Student: The binder covers a mostly helical patch, with adjoining loop residues, on a Trp operon repressor homolog from Gammaproteobacteria. It is a 71-residue minibinder with three helices.

The target sequence is MENVRWQSVLELVSLPRASEDTAMLLGLLLSHDEREAIGGRLAVFRALLDGQQSQRQIAASLGVSIATITRASNNLKTMSEAERALLSRLIL

The starting binder is SPARPLTPRDIAILRVSLAEAEAMGRGEPTGEILAQVPHSDDEFTDAFASLSPEDQRRVNEVYREAARRAQ

Computed backbone of the complex, before any changes:
């Protein structure tokens, strides 16, 4: 994710703002389906980092596809311990 | 992993996993269901990956419905 356009998005979303302003911006930038997908991925990462549920229990709890959960789990396995700790601090 | 033929163990894992999801949707205990066929997350994902795309969609719908009912 290192192209110029993506970098511009990162700079924009890094600015602090009220949640309703963020909602307006992301509503313009993302489709309904893209927002649903991002929300689902965030919920899956939170559940995996919490470590209290199996992947199937996460699927039954959140209603997300098995493939989505498998991909998220594999992504976490590629991260260093320090990276996972940072992720936990950021999203939990 | 490549699609391989479903084994009887794959079928058993899928059956108890679907029963677990349905019980979770009803807010019921799942421990006795899972004890029928002890298995790992990897064994489940391998069994799921061996299903046809149509059957994968049907399985995913069971999990979606379980989540809806639990709310």
């Amino acid at each position: 994710m290192e192209n110029v356009r993506w970098q511009s998005v990162l700079e924009l979303v890094s600015l602090p703002r009220a949640s309703e302003d963020t909602a307006m911006l992301l509503g313009l930038l993302l489709s309904h389906d893209e927002r649903e997908a991002i929300g689902g991925r965030l919920a899956v990462f939170r559940a995996l980092l919490d470590g209290q549920q199996s992947q199937r229990q996460i699927a039954a709890s959140l209603g997300v596809s098995i493939a989505t959960i498998t991909r998220a789990s594999n992504n976490l396995k590629t991260m260093s311990e320090a990276e996972r700790a940072l992720l936990s601090r950021l999203i939990l | 992993s490549p699609a391989r033929p479903l084994t009887p163990r794959d079928i058993a894992i899928l059956r108890v996993s679907l029963a677990e999801a349905e019980a979770m949707g009803r807010g019921e205990p799942t421990g006795e269901i899972l004890a029928q066929v002890p298995h790992s997350d990897d064994e489940f994902t391998d069994a799921f990956a061996s299903l046809s795309p149509e059957d994968q969609r049907r399985v995913n719908e069971v999990y979606r419905e379980a989540a809806r009912r639990a709310q």

Tutor: That patch lies between target Ser54 and Lys77. Every structure and binding effect we discuss is computed, and none is measured. Substitutions are always in the binder, and each mutant is built on and compared with the baseline, the best design so far.

Student: Take E20W+D41N+A67Y. Glu20 and Asp41 form salt bridges with target Arg56, and Asp41 also hydrogen-bonds to the target's Gln55 backbone. Ala67 makes a backbone hydrogen bond with target Ala60 and touches target Leu62. Does the combination favour binding or disfavour it?

Tutor: The prediction strongly disfavours it and gives no reliable placement. Removing the negative charges beside the arginine could be responsible, as could the added bulk.

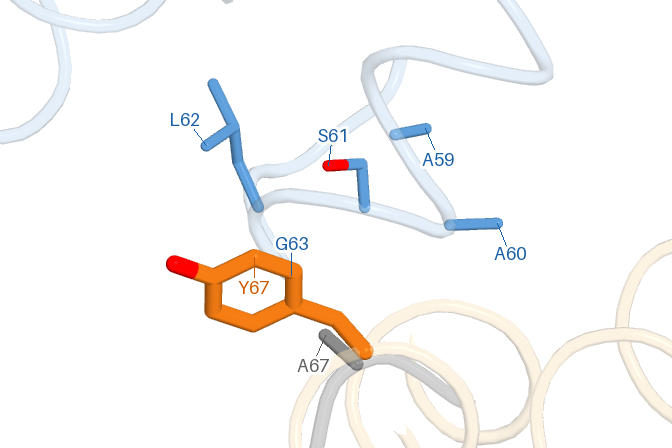
A67Y overlaid on the baseline pose near target Ala60 and Leu62, with the old side chain gray, the new one orange and target residues blue. Here and below, any dashes link polar atoms that lie close in one sampled model; the text follows the consensus of the predictions, so the two can differ.

Student: Tyr63, in the third helix, lies against target Arg56, Ala59, Ala60 and Ile66. Would Y63F likely compromise the binder's hold?

Tutor: Yes, the predicted hold weakens, and the pose becomes uncertain. Only a hydroxyl is removed, and the contacts don't explain why that matters here.

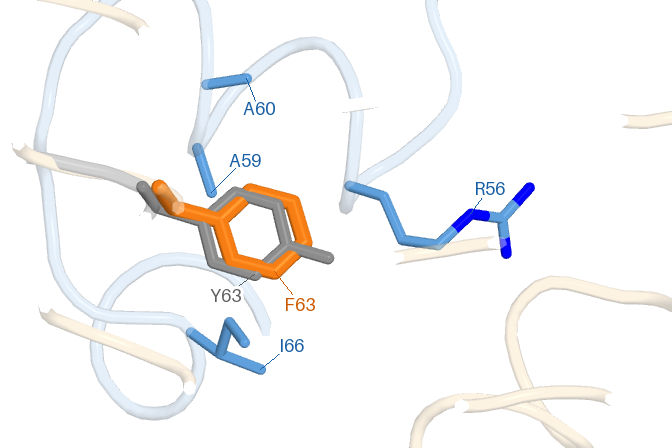
Y63F beside target Arg56, Ala59, Ala60 and Ile66.

Student: Phe44, in the second helix, rests against target Arg56 and Ile66. Would F44Y be worth keeping?

Tutor: No, predicted binding declines sharply, leaving no dependable pose. Perhaps this site is too snug and nonpolar for an added hydroxyl.

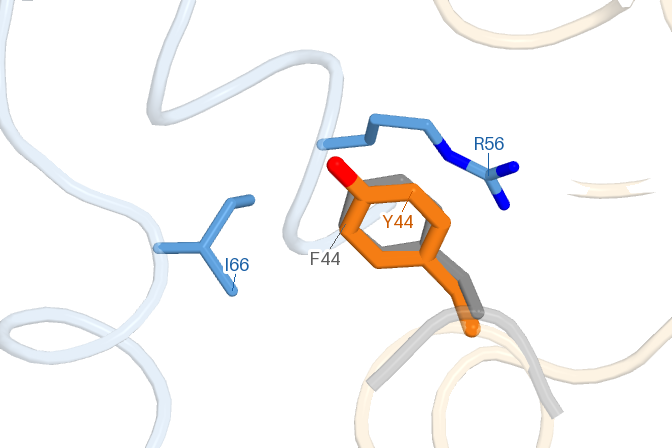
F44Y beside target Arg56 and Ile66.

Student: E22L+Y63F pairs that change at Tyr63 with one at Glu22, which has no lasting target contact. Is it favourable?

Tutor: It is predicted to be unfavourable, with the docking unresolved. Y63F alone fares similarly, so the leucine appears to offer no rescue.

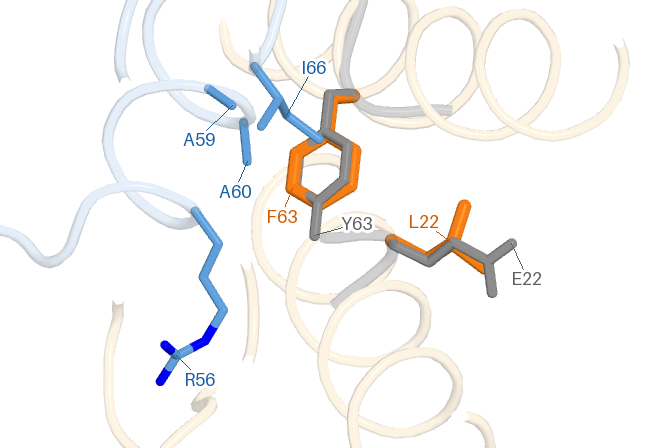
E22L+Y63F, with target Arg56, Ala59, Ala60 and Ile66.

Student: Phe48, in the second helix, touches target Ile66. Would F48S loosen the hold?

Tutor: Yes, the modelled hold loosens. Serine still reaches Ile66, but a small polar group probably covers that nonpolar side chain less well.

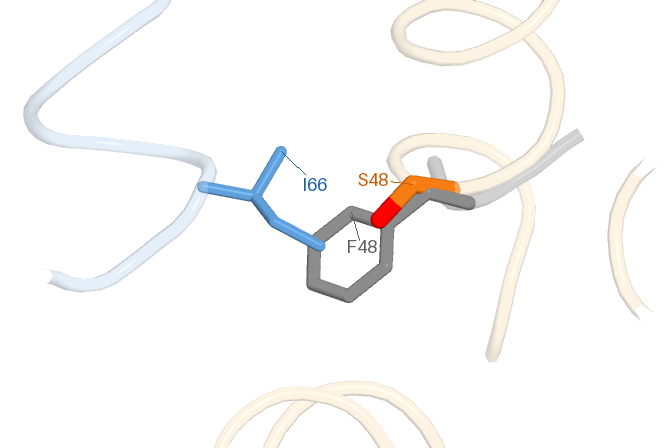
F48S beside target Ile66.

Student: M24I+D41S+F48M alters Met24, which touches target Gln57 and Ala60, along with Asp41 at target Gln55 and Arg56, and Phe48 at target Ile66. Is it worth adopting?

Tutor: No, expected binding falls steeply, and no convincing complex emerges. A charge disappears while nonpolar side chains change shape, so the blame can't be assigned.

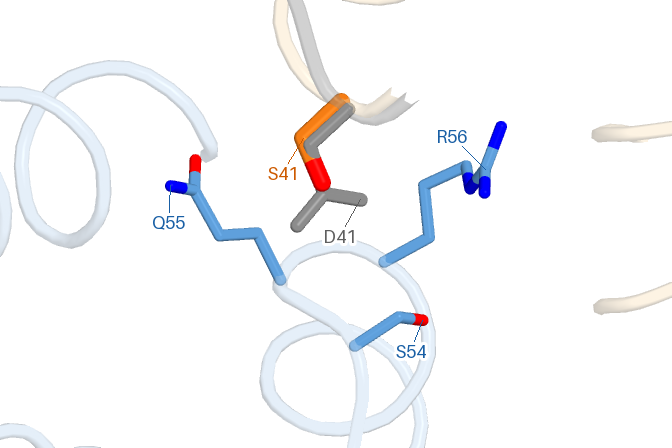
D41S overlaid on the baseline pose near target Ser54, Gln55 and Arg56.

Student: In H39K+N60A+R64M, loop residue His39 hydrogen-bonds to target Arg56, Asn60 touches target Ser65 and hydrogen-bonds to the target's Ile66 backbone, and Arg64 grazes target Gly63. Does this help or hinder binding?

Tutor: It hinders predicted binding greatly, and the placement is unreliable. Lysine may repel Arg56, and alanine cannot make asparagine's side-chain hydrogen bond, though neither effect is isolated.

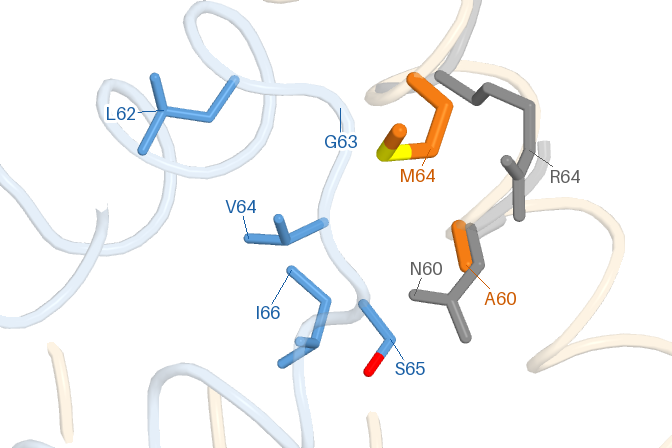
N60A and R64M overlaid on the baseline pose near target Gly63, Ser65 and Ile66.

Student: H39Y+D42N+F44Y changes His39 and Phe44, both against target Arg56, and Asp42, which just brushes target Lys77. Would the hold suffer?

Tutor: Yes, severely in the prediction, with no trustworthy pose. F44Y does that by itself, so we learn little about the other substitutions.

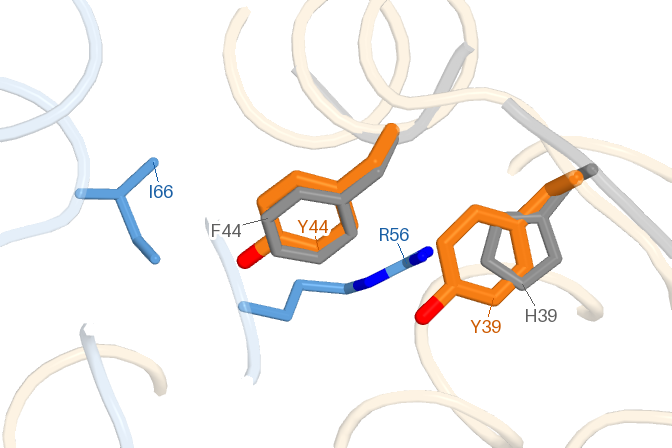
H39Y and F44Y overlaid on the baseline pose near target Arg56 and Ile66.

Student: Thr45, in the second helix, only skims target Gln55 and Thr70. Would T45Q be worth keeping?

Tutor: Yes, predicted binding improves, and this becomes the baseline. Gln45 hydrogen-bonds to target Gln55 and settles against target Thr70. Its longer side chain probably spans a gap that threonine leaves open.

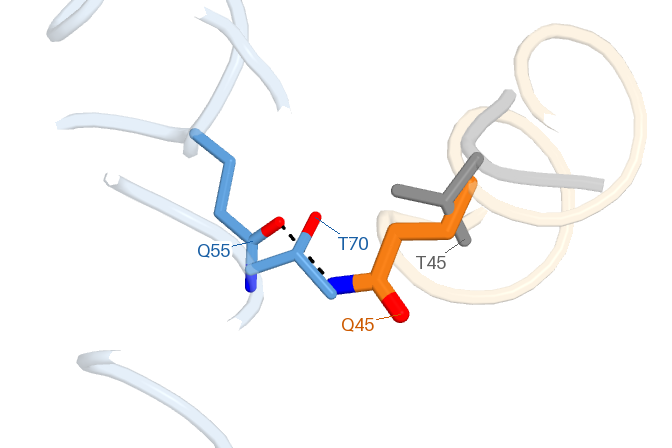
T45Q beside target Gln55 and Thr70.

Student: Arg64, in the third helix, has only its faint contact with target Gly63. Does R64E favour binding?

Tutor: The model disfavours it. Glutamate still grazes Gly63, but binder Gln45 loses its packing against target Thr70, as does binder Ala67 against target Leu62. Reversing the charge may shift the binder subtly.

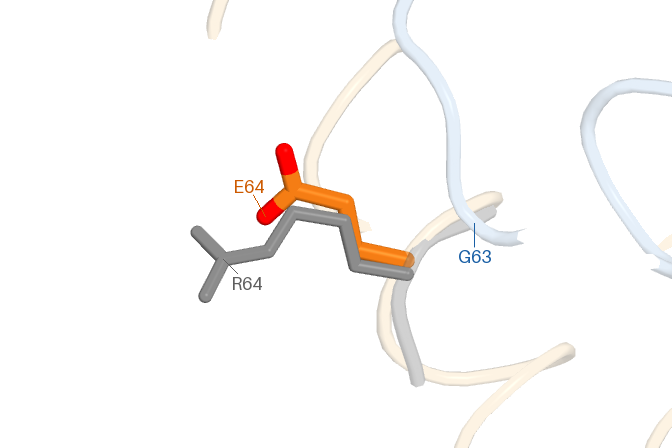
R64E beside target Gly63.

Student: Ala70, near the end of the binder's third helix, makes no consistent target contact. Would A70Q compromise the hold?

Tutor: Unlikely; the predicted hold tightens, so A70Q joins the baseline. The glutamine hydrogen-bonds to the backbone of target Ala60, apparently supplying reach and a polar tip that alanine lacks.

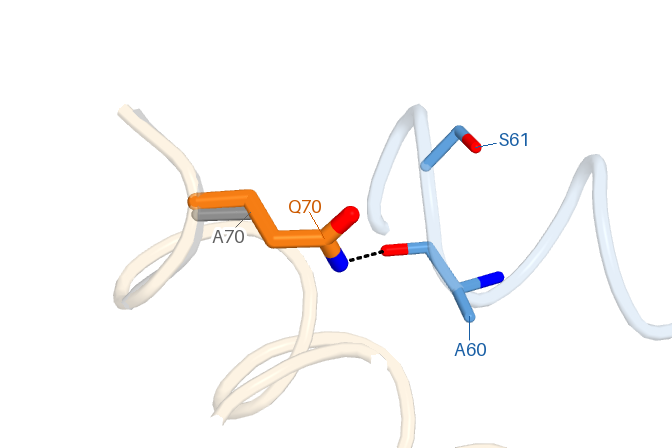
A70Q beside target Ala60 and Ser61.

Student: T30P+L34A+H39F falls in the loop after the first helix. Thr30 and Leu34 make no regular target contact, while His39 touches and hydrogen-bonds to target Arg56. Should we adopt it?

Tutor: Yes, computed binding improves, and all three carry forward. Phe39 lies against Arg56 without the hydrogen bond, Ala34 brushes that arginine, and Pro30 grazes target Gln57. An aromatic face can suit arginine, and proline may steady the loop, but no substitution earns individual credit.

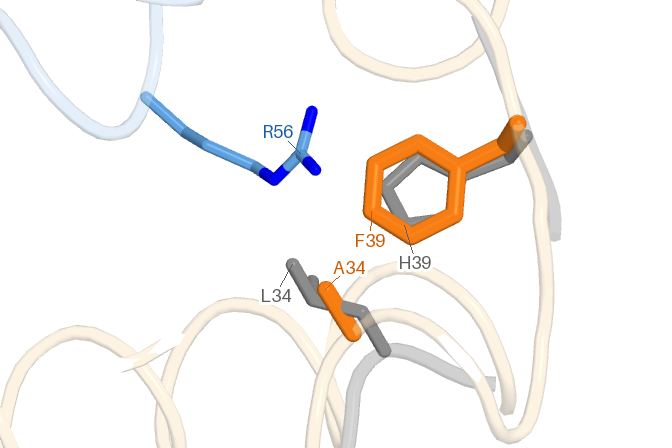
H39F and L34A beside target Arg56.

Student: Phe44 sits against target Arg56 and Ile66. Is F44M favourable or unfavourable?

Tutor: Very unfavourable, by prediction. Methionine loses Arg56 and scarcely reaches Ile66. Since tyrosine also fares badly, the site seems to need both the ring's shape and its nonpolar edge.

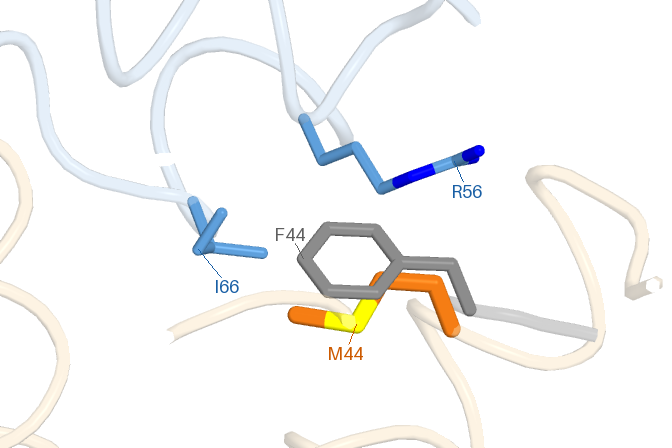
F44M beside target Arg56 and Ile66.

Student: Asn60, in the third helix, touches target Ser65 and bonds to the target's Ile66 backbone. Would N60L weaken the hold?

Tutor: Yes, the expected hold weakens drastically, and the pose is in doubt. Leucine is similar in size but cannot hydrogen-bond through its side chain, which suggests the amide matters.

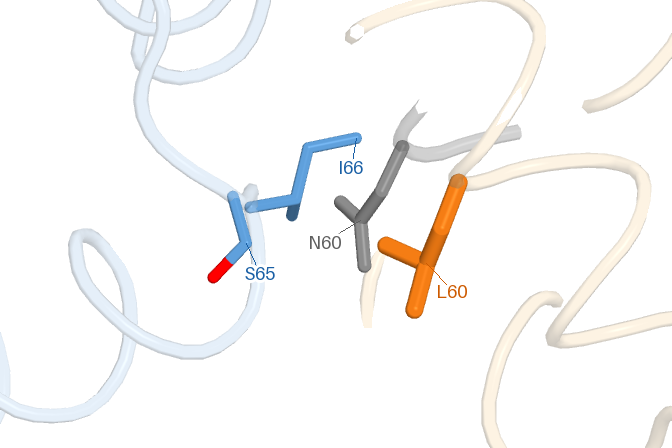
N60L beside target Ser65 and Ile66.

Student: Phe48 covers target Ile66. Would F48K be worth keeping?

Tutor: No, modelled binding drops a long way, without a credible docking. A charge beside isoleucine is probably costly, consistent with the milder loss from polar but neutral serine.

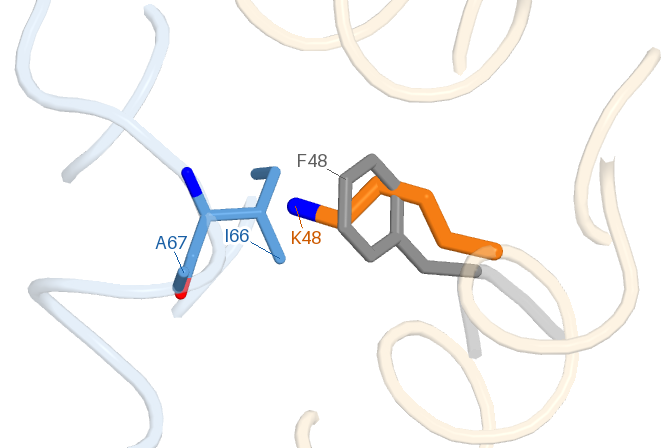
F48K overlaid on the baseline pose near target Ile66 and Ala67.

Student: Binder Ala67 touches target Leu62 and shares a backbone hydrogen bond with target Ala60. Does A67G favour binding?

Tutor: It disfavours predicted binding. The backbone bond survives and binder Met24 gains contact with target Ser61, but the Leu62 contact goes. The methyl group probably serves both packing and helix stability.

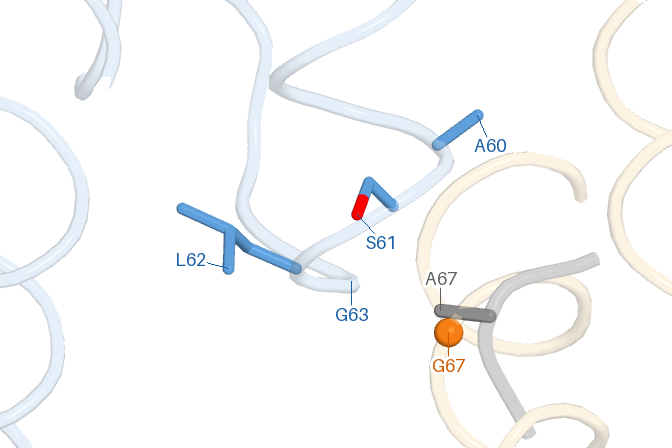
A67G beside target Ala60, Ser61, Leu62 and Gly63.

Student: V37F+Y63F changes loop residue Val37, which has no persistent target contact, and Tyr63, against target Arg56, Ala59, Ala60 and Ile66. Would it compromise the hold?

Tutor: Unlikely; the computed hold tightens, making this the baseline. Phe63 keeps the same partners, and Phe37 makes no stable target contact. Binder Pro30 now nestles against target Gln57, while binder Glu20 loses some packing with target Arg56. Y63F loses ground in the starting design, so its effect may depend on Phe37 or the intervening substitutions. The contacts don't settle which.

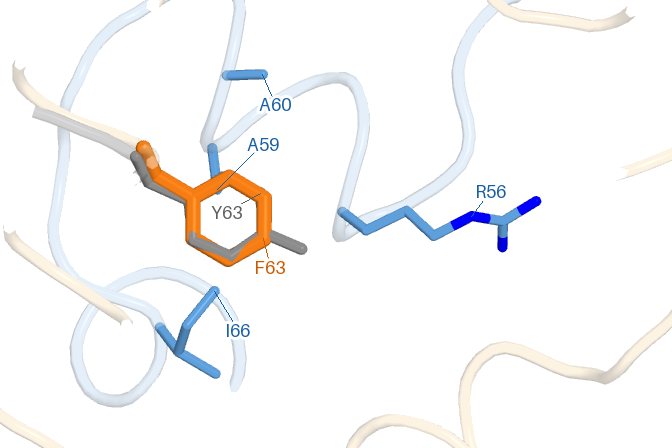
Y63F with target Arg56, Ala59, Ala60 and Ile66.

Student: Ser17, in the first helix, initially hydrogen-bonds to target Arg56 but in this baseline simply rests against it. Is S17A worth keeping?

Tutor: Not especially; predicted binding barely changes, so serine stays. Alanine makes the same contact, suggesting the hydroxyl adds little here.

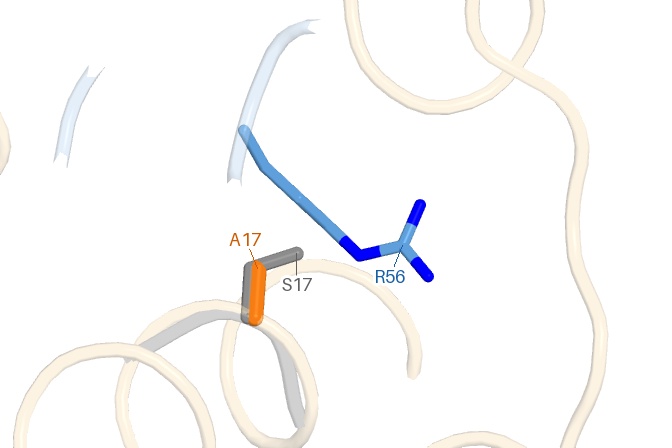
S17A beside target Arg56.

Student: S17E+M24F+N60V replaces Ser17 at target Arg56, Met24 at target Gln57, Ala60 and Ser61, and Asn60 at target Ser65 and Ile66. Does it favour binding or disfavour it?

Tutor: The prediction disfavours it heavily and offers no secure pose. Valine, like leucine, lacks asparagine's amide, though the larger residues at binder positions 17 and 24 could also crowd the interface.

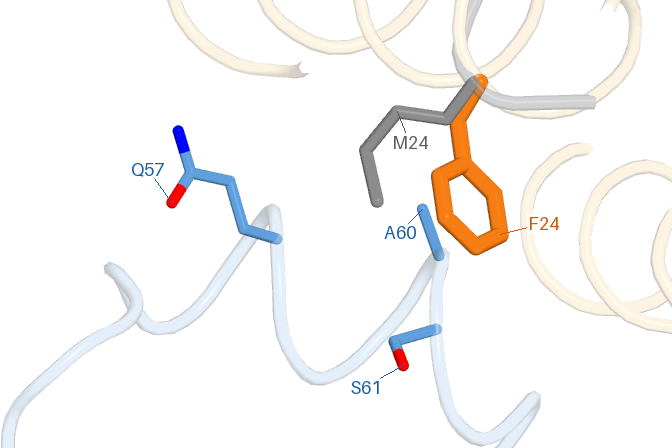
M24F overlaid on the baseline pose near target Gln57, Ala60 and Ser61.

Student: Which design comes out best overall?

Tutor: The one carrying T30P+L34A+V37F+H39F+T45Q+Y63F+A70Q. It is predicted to bind far better than the start, with a confidently modelled interface.

Its sequence is SPARPLTPRDIAILRVSLAEAEAMGRGEPPGEIAAQFPFSDDEFQDAFASLSPEDQRRVNEVFREAARRQQ

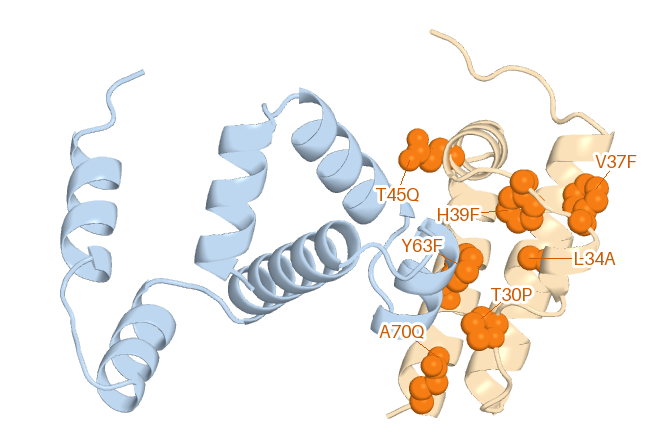
The whole final complex, with the target pale blue, the binder pale orange and side chains that differ from the start as orange spheres.

Student: What does this target want from a binder?

Tutor: The predictions favour aromatic cover for target Arg56 and Ile66. Binder Phe39 meets the arginine, Phe48 meets the isoleucine, and Phe44 and Phe63 touch both. Phenylalanine is preferred at 44 and 48, while the choice of ring at 63 seems to depend on context.

Around that core, they favour amides on the binder: Asn60 for the target's Ile66 backbone, Gln45 for target Gln55, and Gln70 for the target's Ala60 backbone. Binder Ala67 suits target Leu62, and position 17 accepts serine or alanine. The best model also pairs binder Glu20 with target Arg56, Asp41 with target Gln55, Asp42 with target Lys77, and Met24 and Pro30 with target Gln57, although none of these binder positions is varied alone.

In the binder, the predictions argue against tyrosine or methionine at 44, serine or lysine at 48, a nonpolar side chain at 60, glutamate at 64 and glycine at 67.